The starting design is a 63-residue minibinder that rests its first and third helices against a mostly helical patch of its target, a nucleotidyl transferase of the AbiEii/AbiGii toxin family from Eggerthellaceae.

Target sequence: MLTKDQIYRYLSEMNDRLAAQNVAGEVVLCGGAVMALVYDARPSTKDVDALFAPTAVIRDIAKSMAEEHGLEEDWFNDAAKGFIDTSRMAFQDVVVFSHLRVRRPGDEEMLALKLASAREDSMDAKDALFLMELVEPESLERVYEIIEKHIPAPRLTPMASFFAQEIFARYKAGRTD

Starting binder sequence: MSWREMVRLARSLSQEELEALVDFLGANVDELTPEAREFYEQAKAQREYWRRKAAEFFEEINQ

Backbone model:
């Protein structure tokens, strides 16, 4: 498990290694890493799932860091790459080092990604509820609009509609007083 | 028909209407166009949502 402080320190070390190679890199954080590092909505996450470039350079750095720090081989990975269409996303800076720019999806994008990748395990439901409370959609139709805007058509599933309904119902129940 | 429009249409049906429609479409699944097949899958998901809500309600009142 990786804490907020560990994620930040490892990104800082990744920057130092890029600087040593005189290479500029970019990382777009996804999933639980954003929840932990940016939102403080989790104390830790299993891994850092990200889009990154230059791919080979950053992958090699991450592999070396895993060996040196005793981390899982996939502690830093791009498993979500197939779910993210960057043309549908607005990214914002998290931290800008000398040789590494770290960005993340915006709040609506994060909500859309979480709902579209949906499994009803307790962590995904908590993350989705947190993001929905942050976004404050006025209606369930607005939630579906957000999902459709940011998620490519092949990834729009009946399960996403099911999960969005459930999370919106929980969100509304928390606000009805 | 877009994903959002299919969701809206499935949600516009009463639970009784939805149960009947899903049964009818399922009995004729081999004759469905690709779009009708997509709507059938959406309708099944909406049916499962309402079935879950009904089950949760009965659990609550039986405490």

On binder helix 1, W3 and V7 lie against the target's Y144 and S161, R4 and R8 pair with target glutamates, and R11 reaches L140 and Q165. Binder helix 3 runs past the target's P158, F162, Q165 and E166. Throughout, residues numbered 120 or higher belong to the target, and the rest to the binder.

All structures and outcomes here are computed, with each swap's effect inferred from a predicted complex rather than measured.

## Candidate 1

Q: What happens when R8N in helix 1 is combined with Y49L in helix 3?

A: Predicted affinity falls sharply. In the starting design, R8 forms a salt bridge with E141, and Y49 lies against F162, Q165 and E166. The candidate cannot be placed reliably on the target, so its contacts are unknown. Losing the charge, the ring or both could be responsible, and neither swap is kept.

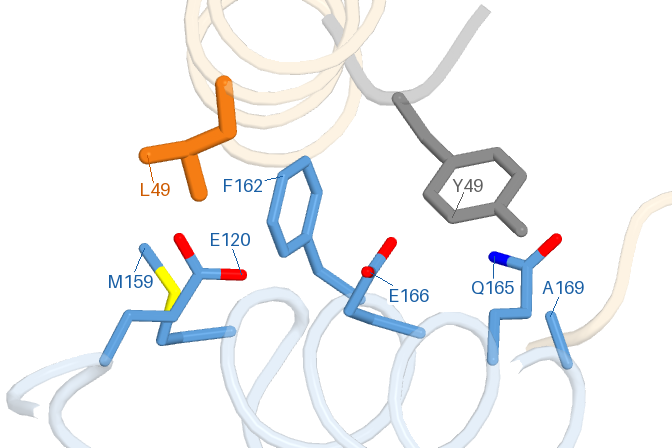
Y49L is laid onto the earlier pose, with the old side chain in gray, the new one in orange and target residues, including F162, Q165 and E166, in blue. Dashes in these pictures mark polar contacts in a single prediction; some don't hold up in repeat predictions, and the text doesn't count them.

## Candidate 2

Q: How does the starting design respond to W3T in helix 1 with R52V in helix 3?

A: Computed binding goes far down. W3 nestles among Y144, I147, L156, A160 and S161 and hydrogen-bonds to the T157 backbone, while R52 pairs with E120 and leans on F162. Both replacements are probably too short to reach these partners, but no dependable pose emerges and their effects cannot be separated. Both are dropped.

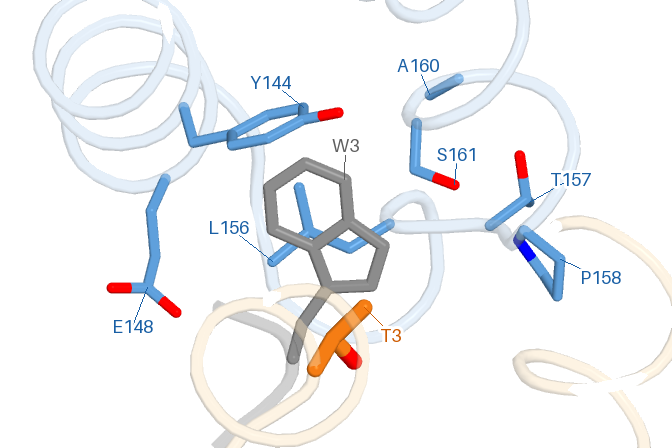
W3T is overlaid on the earlier pose near target residues Y144, L156 and T157.

## Candidate 3

Q: What does reversing a charge in helix 1 with R4E do?

A: The modelled interaction gets much weaker. R4 lies against Y144 and forms salt bridges with E141, E145 and E148. The candidate's placement is uncertain, but another carboxylate would plausibly be repelled by this acidic cluster. The starting design remains the best design so far.

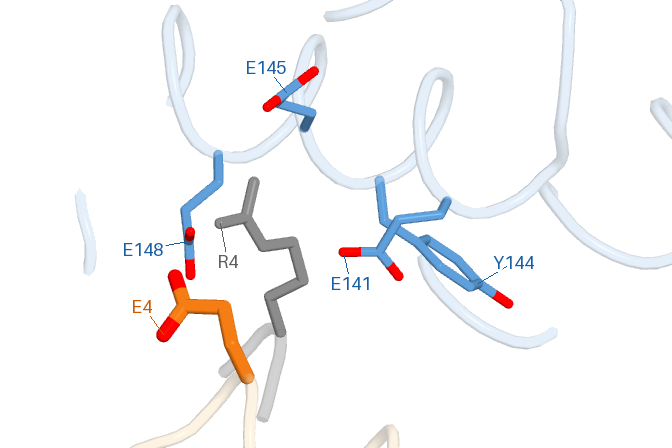
R4E is set on the earlier pose beside the target's E141, Y144, E145 and E148.

## Candidate 4

Q: What follows from replacing a positive residue in each contacting helix, through R4I and K53Y?

A: Predicted affinity rises, and both swaps are carried forward. I4 gives up arginine's salt bridges but sits against Y144, E145 and E148, keeping the backbone hydrogen bond to E148. Nearby, W3 gains contact with E148 and T157, and R11 with Y144. Y53 loses lysine's salt bridge to E166 and finds no steady partner, while the binder's E56 no longer sits close to the like-charged E166.

Helix 1 may settle more snugly, or helix 3 may feel less repulsion. This candidate alone cannot assign the gain to either swap.

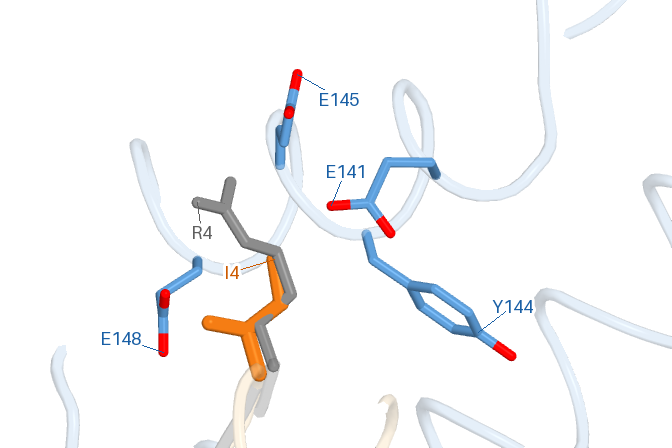
R4I appears with target residues E141, Y144, E145 and E148.

## Candidate 5

Q: With I4 and Y53 in place, what is the effect of W3N near the start of helix 1?

A: Computed binding drops steeply, so W3 stays. Its indole spans Y144, I147, E148, L156, T157, A160 and S161, offering both a broad nonpolar face and a hydrogen bond to the T157 backbone. Asparagine yields no trustworthy pose. It can donate a hydrogen bond too, but probably leaves most of that surface uncovered.

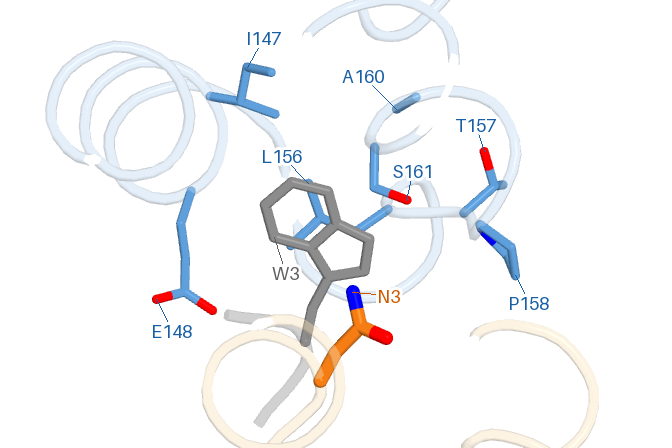
W3N is superimposed on the earlier pose among the target's I147, L156, T157 and A160.

## Candidate 6

Q: How does Y49L in helix 3 fare on its own?

A: It greatly weakens the modelled interaction and is discarded. Y49 covers F162, Q165 and E166, whereas the leucine version has no reliable placement. Hydrophobic character alone seems insufficient, and tyrosine's flat, longer side chain may be what suits this surface. This swap could account for the result of candidate 1, though it does not show that R8N is harmless.

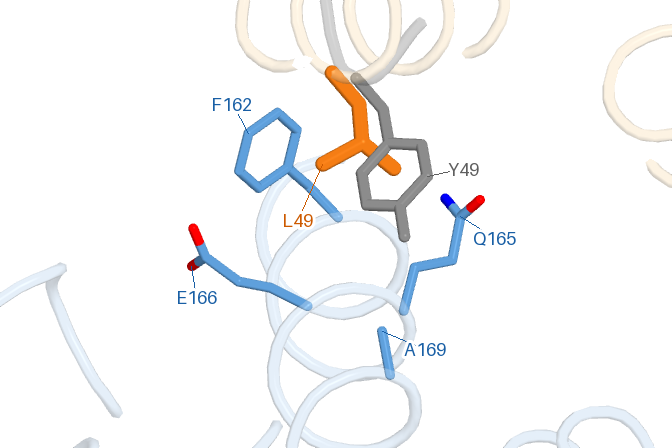
Y49L is drawn on the earlier pose with target residues F162, Q165, E166 and A169.

## Candidate 7

Q: What comes of Q42E, which turns an amide in helix 3 into an acid?

A: Predicted affinity falls a long way, and the swap is set aside. Q42 rests on P158 and hydrogen-bonds to S161, while the contacts of E42 cannot be assigned with confidence. The two side chains are nearly the same shape, so the likely cost is placing a charge against the nonpolar proline ring on an already acidic target surface.

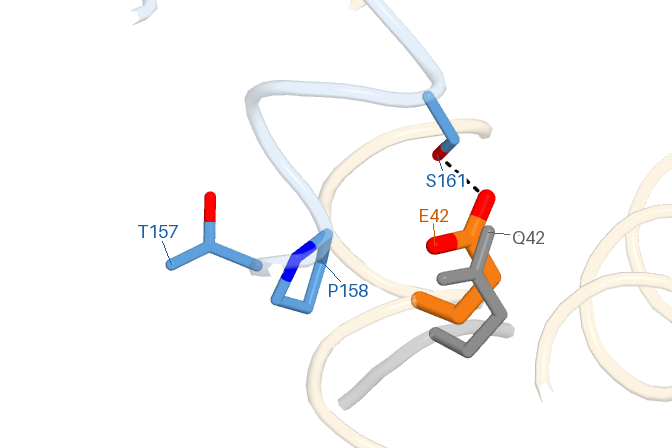
Q42E is shown beside the target's T157, P158 and S161.

## Candidate 8

Q: One turn farther along helix 3, what does A45V do?

A: Computed binding goes up, and V45 joins the best design so far. Alanine touches only P158, whereas valine keeps that contact and also reaches F162. Its extra methyl groups probably fill a space between the two nonpolar target rings.

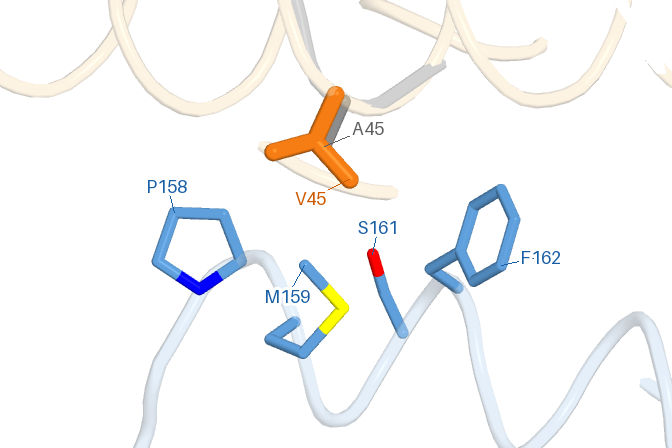
A45V is pictured with target residues P158, M159, S161 and F162.

## Candidate 9

Q: What results from adding one carbon in helix 1 with V7I?

A: The modelled interaction becomes far weaker, so V7 is retained. Valine sits against Y144 and S161, and with isoleucine the binder has no well-defined position. Since both are nonpolar and branch at the same carbon, size is the likeliest explanation: this spot may already be full.

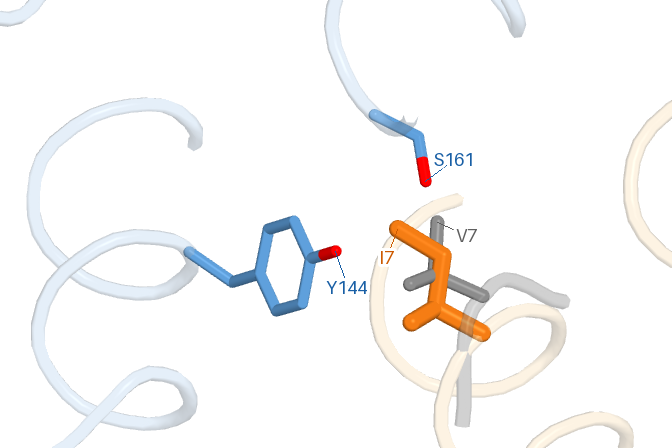
V7I is seen next to the target's Y144 and S161.

## Candidate 10

Q: How does I4L, an exchange of isomers in helix 1, turn out?

A: Predicted affinity falls, and I4 stays. Leucine touches Y144, E145 and E148 just as isoleucine does, and keeps the backbone hydrogen bond to E148. The binder even gains a hydrogen bond from S2 to E148 and a salt bridge from R8 to E145. The contacts do not explain the decline, although isoleucine's branching may fit the surface more closely.

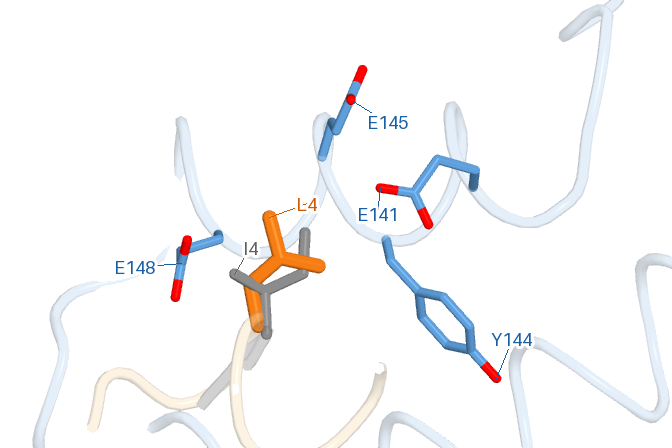
I4L is displayed against target residues E141, Y144, E145 and E148.

## Candidate 11

Q: What about an aromatic ring at the same position, with I4Y?

A: Computed binding goes down by a wide margin, and isoleucine is again kept. I4 fits against Y144, E145 and E148, but the tyrosine version gives no credible pose. The long, flexible arginine is accommodated here in the starting design, so the trouble may be the ring's width and rigidity more than its length.

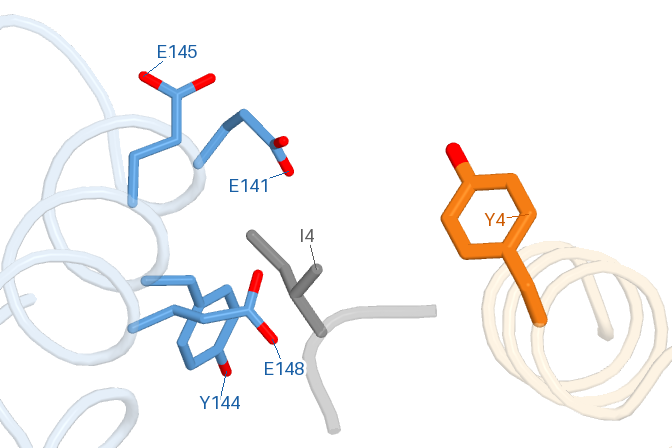
I4Y is placed on the earlier pose near the target's Y144, E145 and E148.

## Candidate 12

Q: What changes when Q42H puts a histidine into helix 3?

A: The modelled interaction gets stronger, and H42 is carried forward. Histidine keeps the contact with P158 but loses glutamine's hydrogen bond to S161, so that bond appears dispensable. No new contact accounts for the gain. Aromatic rings often stack well on proline, which may make the existing contact more favorable.

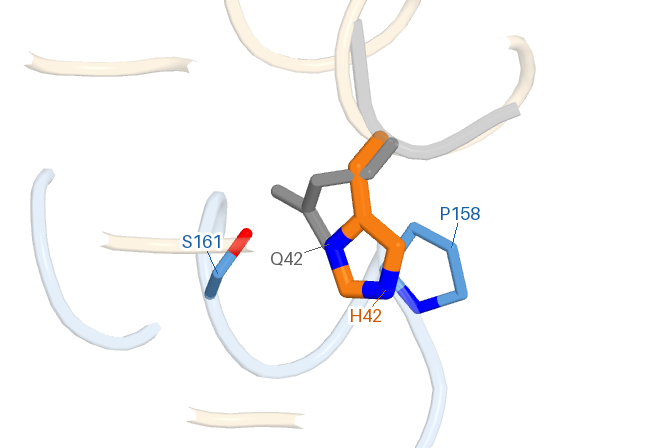
Q42H is shown with target residues P158 and S161.

## Candidate 13

Q: Where does H42N, at that same helix 3 position, take the design?

A: Predicted affinity plunges, so H42 remains. Histidine lies on P158, while the asparagine version cannot be positioned with any certainty. Asparagine can mimic some of histidine's hydrogen bonding, but it has no ring and is shorter than glutamine, so it may cover the proline less well than either.

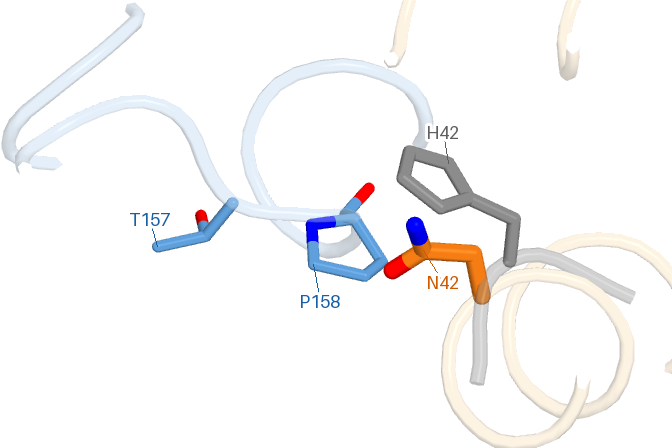
H42N is overlaid on the earlier pose beside the target's T157 and P158.

## Candidate 14

Q: What happens when Y53K returns a helix 3 position to its starting residue?

A: Computed binding goes up, and K53 enters the best design so far. Y53, which by this stage hydrogen-bonds to E166, gives way to a lysine that forms a salt bridge with it. V45 also gains contact with M159, and R52 regains its salt bridge to E120. These additions seem to outweigh the return of the binder's E56 to the vicinity of E166.

The result suggests that R4I drives the gain in candidate 4, although helix 3 has changed since then.

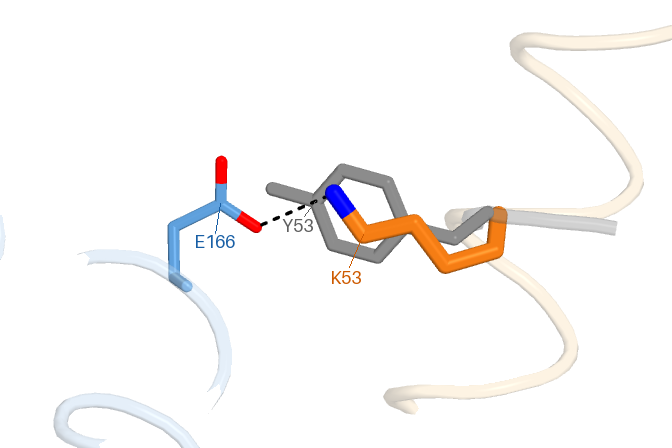
Y53K appears alongside target residue E166.

## Candidate 15

Q: What is the effect of R11H in helix 1?

A: The modelled interaction weakens greatly, and R11 is kept. Arginine lies against Y144 and Q165. Histidine still touches Q165 but trades Y144 for L140, and V45 loses its contact with M159. Arginine's reach may help seat both helices, though these modest contact changes only partly explain so large a loss.

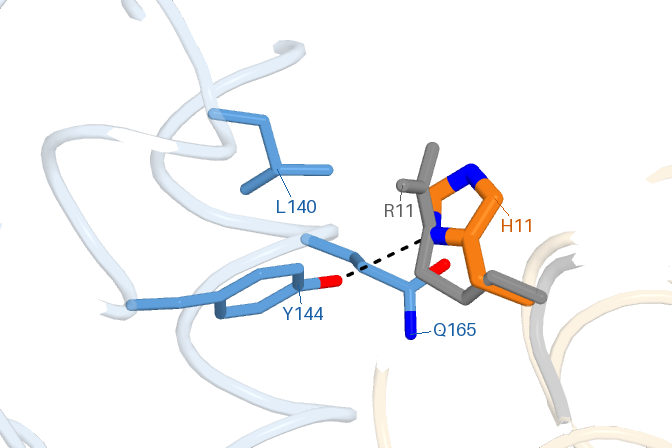
R11H is drawn among the target's L140, Y144 and Q165.

## Candidate 16

Q: How do E41N and K53Y, both in helix 3, fare together?

A: Predicted affinity falls, and neither swap is adopted. Position 41 only grazes P158 as either residue. Y53 has no steady partner in place of lysine's salt bridge to E166, and V45 loses M159, although E56 is no longer close to E166. Given candidate 14, K53Y is the likelier cause, but E41N is not tested alone.

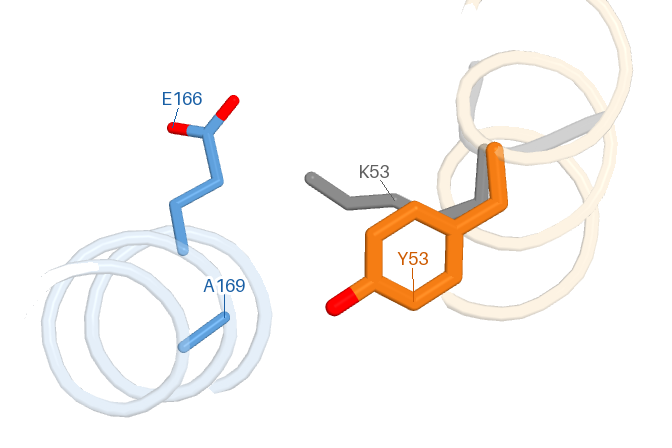
K53Y is pictured near target residues E166 and A169.

## What this target wants from a binder

The best design overall is candidate 14, which differs from the start by R4I, Q42H and A45V. Its predicted binding is far stronger than the starting design's, and its interface is modelled with confidence.

Final binder sequence: MSWIEMVRLARSLSQEELEALVDFLGANVDELTPEAREFYEHAKVQREYWRRKAAEFFEEINQ

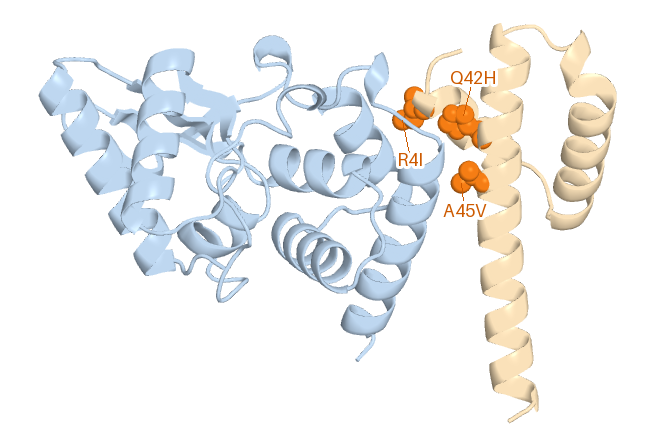
The whole final complex shows the target in pale blue and the binder in pale orange, with the side chains changed by R4I, Q42H and A45V as orange spheres.

On binder helix 1, the predictions favor closely fitted side chains around the target's Y144. Position 3 calls for tryptophan, which covers the surface around I147, L156 and A160 and bonds to the T157 backbone. Among the residues tried, isoleucine does best at position 4 despite its acidic neighbors, compact valine at 7, and long arginine at 11, bridging Y144 and Q165.

On helix 3, they favor covering the target's nonpolar P158, M159 and F162 with a histidine ring at 42, valine at 45 and tyrosine at 49, with lysine at 53 to pair with E166. The binder's R8, Q46 and R52 add polar links to E141, Q165 and E120, respectively, though their individual contributions are untested.

The predictions argue against acidic residues at 4 or 42, small polar residues at 3, asparagine at 42, leucine at 49 and histidine at 11. Shape needs judging site by site: a larger side chain raises computed binding at 45 but lowers it sharply at 7, and at 4 both tyrosine and the closely related leucine fall short of isoleucine.